A nanobody against the nickel metallochaperone HypA

We start with a nanobody that has no settled way of sitting on its target, so we cannot yet say which residues touch. That target is HypA, a hydrogenase maturation nickel metallochaperone from a Euryarchaeota archaeon. Every structure and binding effect here is computed, and none has been measured.

The target sequence is: MYKIATEEMAVVAIRNVFAKHRTIASQRLLKSLVDKEMEEGGEPYKIAEKRLRFLTLDNGIATVLIEYRESETKRAISMCPVCGARLKRARNMTVFGGTVTLGYNCPSCGYNTGARRRVPVKYTFIRRK

The starting nanobody is: QVQLQESGGGLVQAGDSLRLSCAASGRIPSNQARGWFRQAPGKEREFVAASIVDTYYGDSVKGRFTISRNNAKNTVYLQMNSLKPEDTAVYYCVAFGVVSRRYYSDGLGGSYWGQGTQVTVSS

A model of the two together, with the target as the first chain:
Amino acid sequence: MYKIATEEMAVVAIRNVFAKHRTIASQRLLKSLVDKEMEEGGEPYKIAEKRLRFLTLDNGIATVLIEYRESETKRAISMCPVCGARLKRARNMTVFGGTVTLGYNCPSCGYNTGARRRVPVKYTFIRRK
Amino acid sequence: QVQLQESGGGLVQAGDSLRLSCAASGRIPSNQARGWFRQAPGKEREFVAASIVDTYYGDSVKGRFTISRNNAKNTVYLQMNSLKPEDTAVYYCVAFGVVSRRYYSDGLGGSYWGQGTQVTVSS
Repeated sequence: MYKIATEEMAVVAIRNVFAKHRTIASQRLLKSLVDKEMEEGGEPYKIAEKRLRFLTLDNGIATVLIEYRESETKRAISMCPVCGARLKRARNMTVFGGTVTLGYNCPSCGYNTGARRRVPVKYTFIRRK
Repeated sequence: QVQLQESGGGLVQAGDSLRLSCAASGRIPSNQARGWFRQAPGKEREFVAASIVDTYYGDSVKGRFTISRNNAKNTVYLQMNSLKPEDTAVYYCVAFGVVSRRYYSDGLGGSYWGQGTQVTVSS
């Protein structure tokens, strides 16, 4: 049986992990270290990887290097796979007066689909300072 | 299609210095976040250095290695001082997408990796 961490508890644990580790090579490893940090408080707390990434970014704890692959599919997406914010359509005028969609970008974190949809495949976390 | 090209690897003695270069095609913006990873035989890929707005280093190389850039040549460098046998690896340069609250890096069509350059440090 495990408990759901509060935001405040999770942020403290994330900062403690980065006090010990300048670089964390994957989201899975970061989750393992943060879960262990919270467990040292005597209760079996856990946090999902996506929530962990969002809290780390939102609180400015780390810079995230993202490795991408390009997808063969061109399906539209509405939510940023990195930070969860709503995407905006990037458009340009054609020489004939119409518009064309160039892709989608995230106004919050800067993620961009590119001409083909870029899919995040690996996150490397680097402690700020 | 090759977007990043490493050079400068080779065989050196422990205690020597070596400078790696990574030239990028004009498609990769000169201010794009760039970095270095290394992989020794039988080991996982290890973060070495990154130049974003600031510079960042892996724990095993901090104080010995310095990343720098020449934006006019769209080239990044890794200066490696006080080399040790455990620095033996294939060194890869990379251009990344970067996310933080204060740093947005866009414009890449994807992550780009060089082919790697071998660095061997003998005792």

Numbering runs sequentially along each chain and follows no antibody scheme. Each mutant is made from the best design so far, the current lead, and compared with it.

First comes glycine in place of Val98, in the nanobody's CDR3 loop, where contacts are still unknown. The mutation is predicted to impair binding. The complex stays ill-defined, so contacts cannot tell us why.

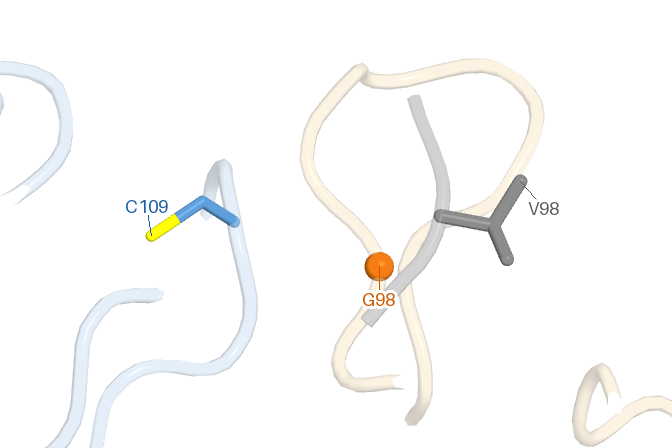
Glycine in place of Val98 near target Cys109, with the old binder laid onto the new pose, the old side chain gray, the new residue orange and the target blue. Throughout, dashed lines are the polar contacts of just the one model drawn; some don't hold up in repeat predictions, and the text doesn't count them.

Further along the loop, we have glycine in place of Ser100, which also has no known partner. The modelled interaction gets weaker. There is still no reliable placement, though added flexibility is one possible cost.

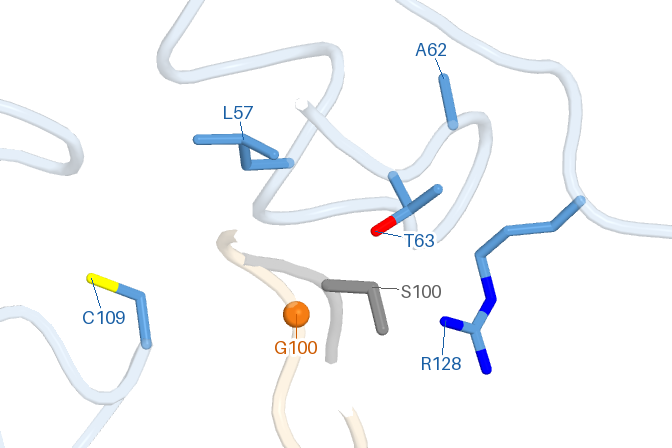
Glycine in place of Ser100, with target Thr63, Cys109 and Arg128.

What about tyrosine in place of Gly97, another CDR3 residue with undefined contacts? This is a poorer predicted binder, again without a settled position. Perhaps the loop has little room for a ring here.

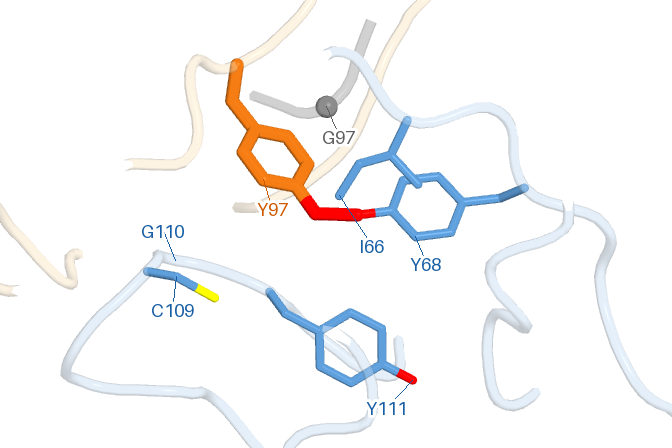
Tyrosine in place of Gly97, with target Ile66, Tyr68 and Tyr111.

Next door, glycine in place of Phe96 removes a ring whose partners we cannot assign. That is predicted to be damaging. The arrangement remains too uncertain to explain it, and we keep the starting design.

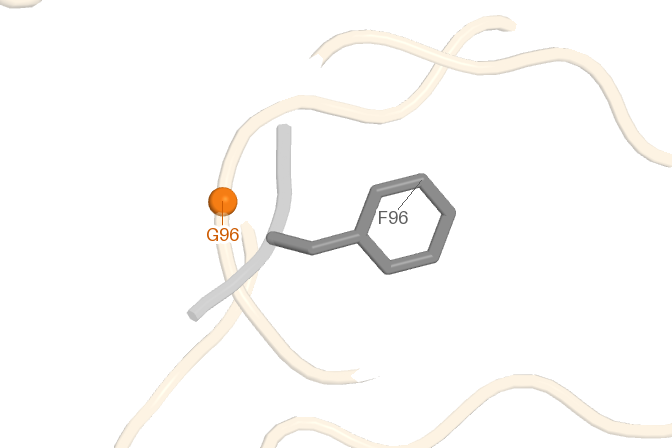
Glycine in place of Phe96, with the old binder laid onto the new pose and no target residue close enough to draw.

Now take asparagine in place of Leu108, a hydrophobic CDR3 residue with no established contacts. The modelled interaction gets stronger, and this becomes the current lead. The nanobody now has a defined position, yet Asn108 makes no consistent contact with HypA. The benefit may be indirect, with a polar residue favoring a more suitable loop shape.

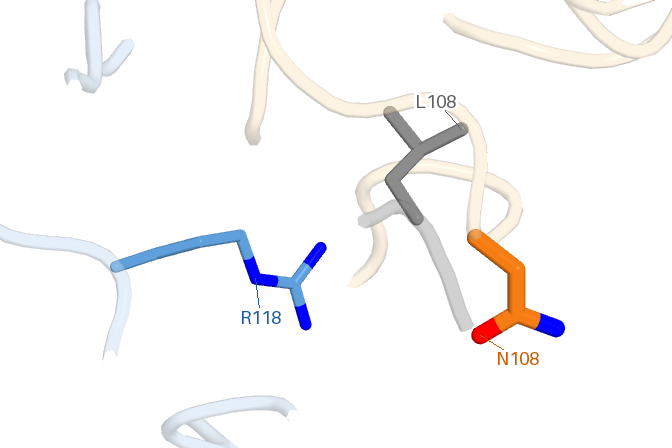
Asparagine in place of Leu108, with target Arg118.

The next mutant combines aspartate in place of Phe96, tyrosine in place of Ser100 and methionine in place of Arg101. In the lead, Phe96 rests on target Leu65, Ser100 hydrogen-bonds to target Arg128, and Arg101 lies against target Asp58, bonding to its backbone. The result is a far poorer predicted binder. It cannot be placed reliably, plausibly because hydrophobic and polar anchors go together, but we cannot apportion the blame.

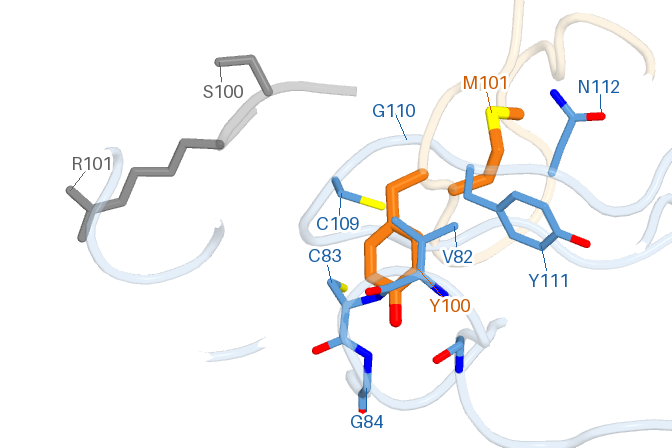
Tyrosine in place of Ser100 and methionine in place of Arg101, laid onto the earlier pose near target Val82, Cys109 and Tyr111.

Consider glutamate in place of Ser111, a CDR3 residue that touches target Glu67 and Tyr68 and hydrogen-bonds to the latter's backbone. This is predicted to impair binding severely. The defined arrangement disappears, and a likely reason is that a longer, negative side chain suits neither the close backbone contact nor the neighboring target glutamate.

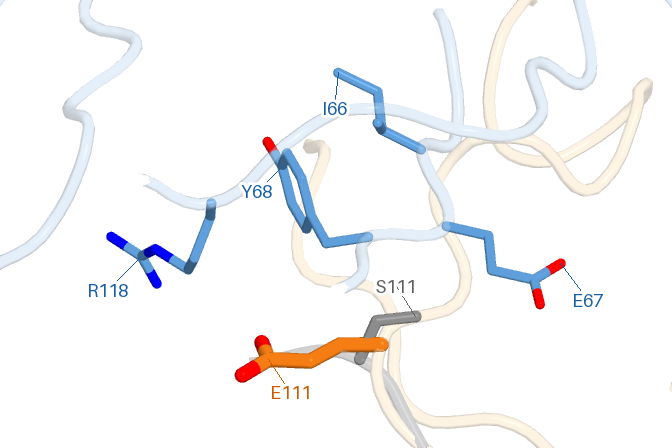
Glutamate in place of Ser111, laid onto the earlier pose beside target Glu67 and Tyr68.

With leucine in place of Arg101, we change only the residue that bonds to the backbone of target Asp58. The modelled interaction gets much weaker, and the nanobody's position becomes uncertain. Leucine lacks arginine's reach, charge and side-chain hydrogen bonding, any of which could matter.

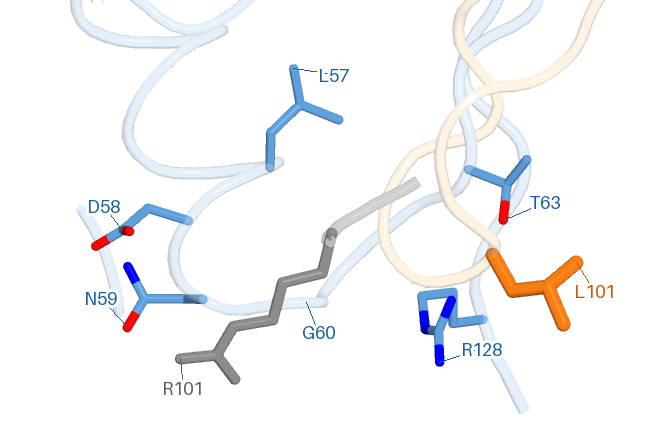
Leucine in place of Arg101, laid onto the earlier pose near target Asp58, Gly60 and Arg128.

One step along is glycine in place of Arg102, which only grazes target Ser108. This is predicted to be highly advantageous, and we carry it forward. Gly102 makes a backbone-to-backbone hydrogen bond with that serine, while the nanobody's Phe47 takes over from its Ile52 against target Leu65. Shedding a bulky, little-used side chain probably lets the main chains approach.

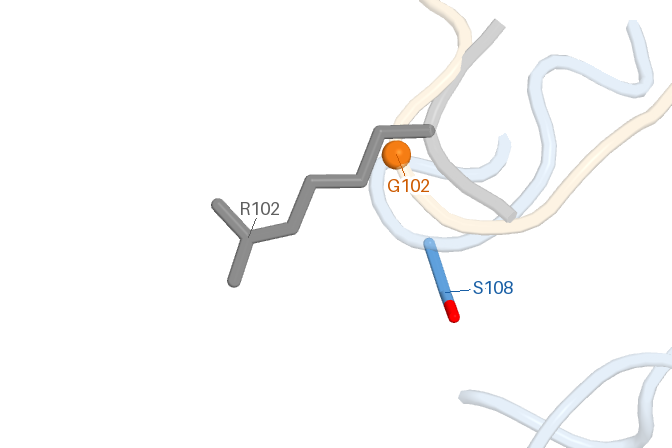
Glycine in place of Arg102, beside target Ser108.

Then we have tyrosine in place of the nanobody's Gly110, which brushes target Glu70 and Arg118. The mutant is a much poorer predicted binder. The ring does settle against those residues, so the contacts don't explain the loss. The loop may depend on glycine's backbone freedom.

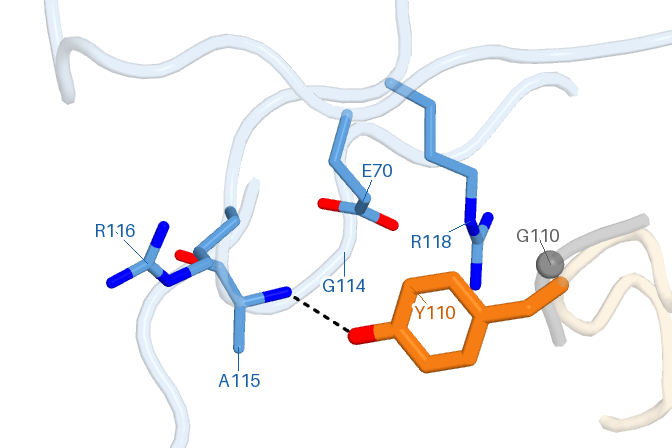
Tyrosine in place of nanobody Gly110, with target Glu70 and Arg118.

Another mutant brings valine in place of Tyr56 in CDR2, and glutamine in place of both Tyr103 and Gly109 in CDR3. Beforehand, Tyr56 leans on target Ile126, Tyr103 shares a backbone hydrogen bond with target Gly110, and Gly109 skims target Tyr68 and Arg118. Together they are predicted to improve binding, and all three enter the current lead.

Val56 touches target Arg22 and Thr23 as well as Ile126. Gln103 keeps the backbone bond and nestles against target Gly110, while Gln109 stays peripheral. The nanobody's Asp54 gains a salt bridge to target Arg22, and its Ile52 replaces its Phe47 on target Leu65. A smaller residue may let CDR2 sit closer, though no mutation can be credited alone.

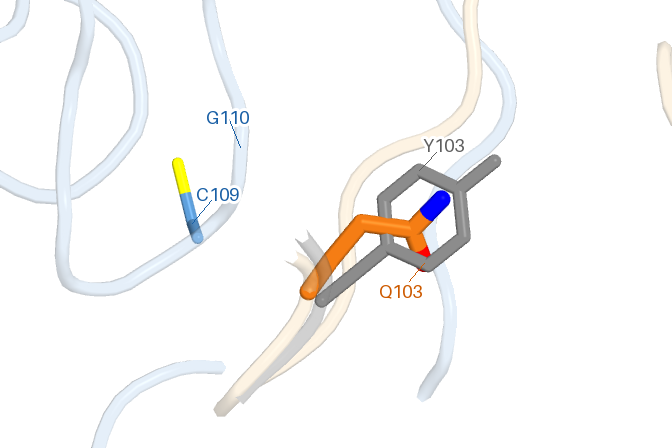
Glutamine in place of Tyr103, with target Cys109 and Gly110.

We turn to asparagine in place of Arg101. Here the arginine bonds to the backbone of target Asp58, lies against target Gly60, and uses its own backbone to bond to target Arg128. The mutation is predicted to be very damaging. Asn101 preserves those hydrogen bonds but rests on target Leu57 instead. Meanwhile the nanobody's Val99 loses target Val82, and its Gln103 backbone bond and Ser105 contact with target Gly110 disappear. Arginine's length or charge may hold the wider loop in position.

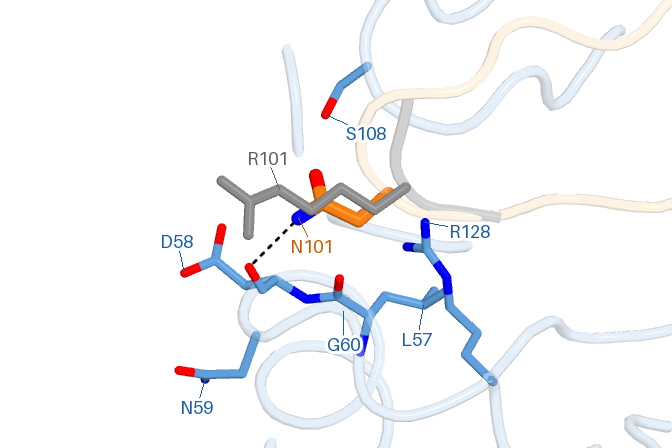
Asparagine in place of Arg101, with target Leu57, Asp58, Gly60 and Arg128.

Now combine glutamate in place of Asp54 with aspartate in place of both Val99 and Gln109. Asp54 forms salt bridges with target Arg22 and Lys129, and Gln109 lightly touches target Tyr68 and Arg118. Val99 sits among target Leu57, Val64, Ile66, Val82, Cys109 and Tyr111, pairing its backbone with that of Val64. The modelled interaction gets far weaker, and no dependable placement remains. Putting charge in a hydrophobic pocket is the obvious suspect, although it isn't tested alone.

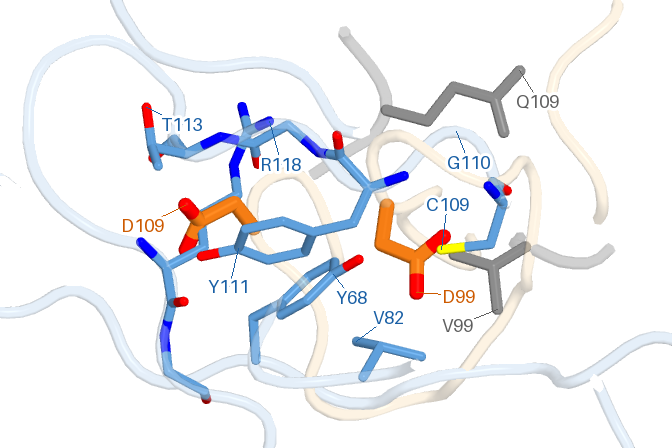
Aspartate in place of Val99 and Gln109, laid onto the earlier pose near target Tyr68, Val82, Tyr111 and Arg118.

What about tyrosine in place of Val99, changing only the occupant of that pocket? Binding is predicted to be greatly impaired. Tyr99 touches target Leu57, Cys83 and Cys109, and its backbone bonds to target Thr63 instead of Val64. The nanobody's Ser100 and Gly102 lose their backbone bonds to target Cys109 and Ser108, although its Arg101 trades contact with target Gly60 for a salt bridge to Asp58. The ring seems too large to fit without displacing the loop.

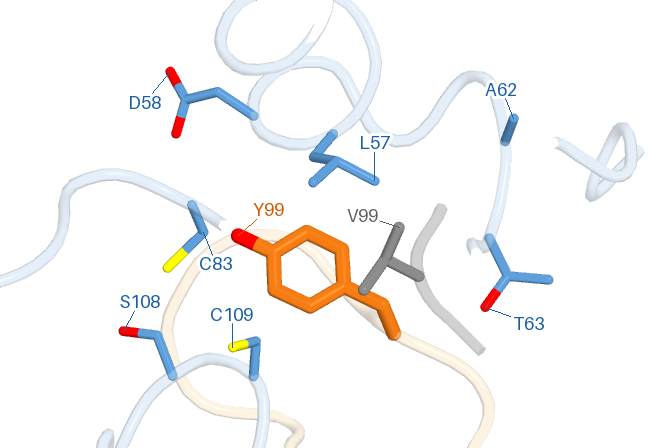
Tyrosine in place of Val99, with the old binder laid onto the new pose near target Leu57, Thr63, Cys83 and Cys109.

Next come glutamine in place of Asp54, glutamate in place of Val56 and serine in place of Arg101. The old CDR2 pair engages target Arg22, Thr23, Ile126 and Lys129, while the arginine meets target Asp58, Gly60 and Arg128. This is a far poorer predicted binder. Glu56 forms a salt bridge with target Arg22 and still touches Ile126, but Gln54 has no lasting partner. Ser101 keeps only its backbone bond to target Arg128, and the nanobody's Gln103 loses its bond to target Gly110. The new charge pair apparently cannot offset the combined losses.

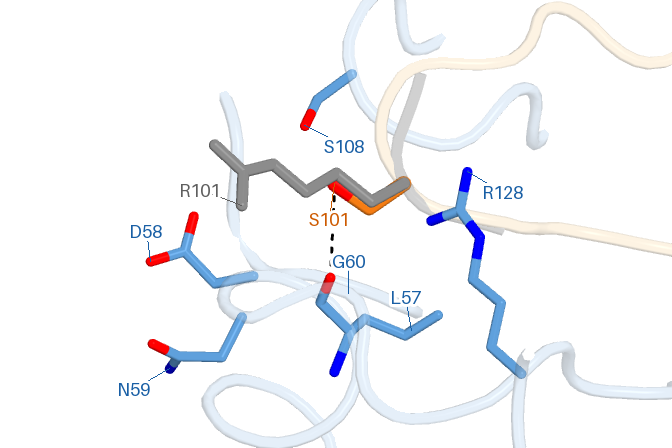
Serine in place of Arg101, with target Asp58, Gly60 and Arg128.

Take tryptophan in place of Asp54, with leucine in place of both Val98 and Ser111. Asp54 pairs with target Arg22 and Lys129, Val98 just skirts the target strand from Thr63 to Leu65, and Ser111 bonds to the backbone of target Tyr68. The combination is predicted to be severely damaging. The complex becomes ill-defined, and lost polar contacts, added bulk or both could be responsible.

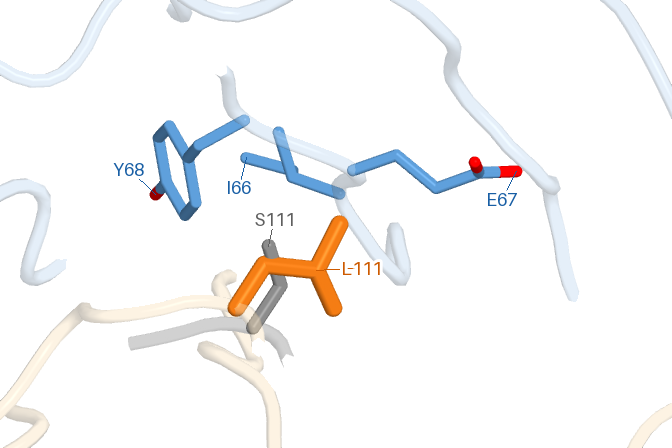
Leucine in place of Ser111, with target Ile66, Glu67 and Tyr68.

We also have asparagine in place of Val56, tyrosine in place of Gly102 and phenylalanine in place of the nanobody's Gly110. The valine contacts target Arg22, Thr23 and Ile126, Gly102 bonds to the backbone of target Ser108, and Gly110 grazes target Tyr68 and Arg118. The modelled interaction gets much weaker. Asn56 hydrogen-bonds to target Arg22 and Phe110 lies against target Arg118, but Tyr102 finds no regular partner. The nanobody's Val99 also loses target Leu57 and Val82, and its Ser100 no longer bonds to target Thr63. The rings may distort CDR3, though we cannot separate the three effects.

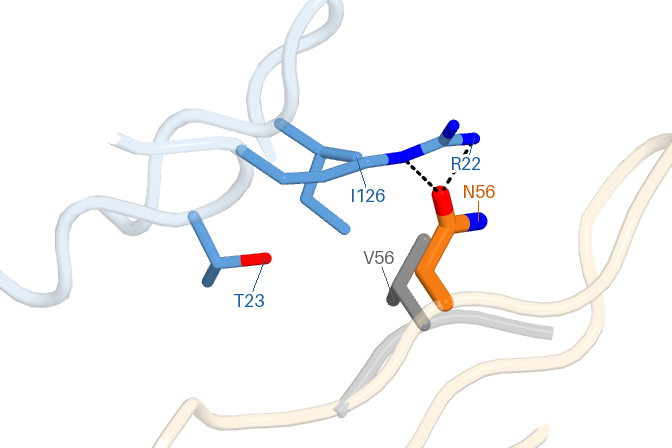
Asparagine in place of Val56, with target Arg22, Thr23 and Ile126.

The best design in the series therefore carries valine in place of Tyr56, glycine in place of Arg102, asparagine in place of Leu108, and glutamine in place of Tyr103 and Gly109. It is a far better predicted binder than the start, with a confidently modelled interface.

Its sequence is: QVQLQESGGGLVQAGDSLRLSCAASGRIPSNQARGWFRQAPGKEREFVAASIVDTVYGDSVKGRFTISRNNAKNTVYLQMNSLKPEDTAVYYCVAFGVVSRGQYSDGNQGSYWGQGTQVTVSS

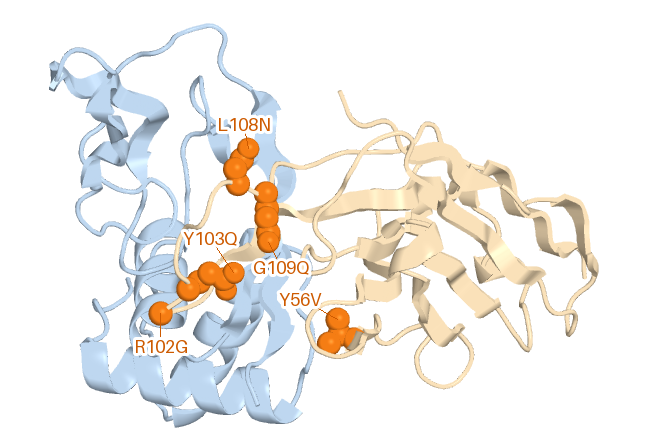
The whole final complex, with the target pale blue, the nanobody pale orange and the side chains that differ from the start as orange spheres.

So what does HypA want from a binder? The predictions favor a CDR3 that pairs backbone with backbone: Gly97 and Val99 with target Ile66 and Val64, and Ser100, Gly102 and Gln103 with the target loop from Ser108 to Gly110. They favor a compact hydrophobic side chain at nanobody position 99 to fill the pocket, with Phe96 over target Leu65. Arginine is preferred at 101, glycine at 102 and 110, asparagine over leucine at 108, and small hydrogen-bonding serines at 100 and 111.

Around that core, the favored design sets Asp54 against target Arg22 and Lys129, and the aliphatic Ile52 and Val56 against target Ile126. Its framework, never varied here, adds salt bridges from Glu44 and Arg45 to target Arg28 and Glu67, with Phe47 and Trp113 providing further packing.

The predictions argue against bulk, and probably charge, in the pocket, against shortening the nanobody's Arg101, against an acid beside target Glu67, and against rings in place of its CDR3 glycines. Above all, they favor keeping that loop seated, since a new contact does not make up for disturbing it.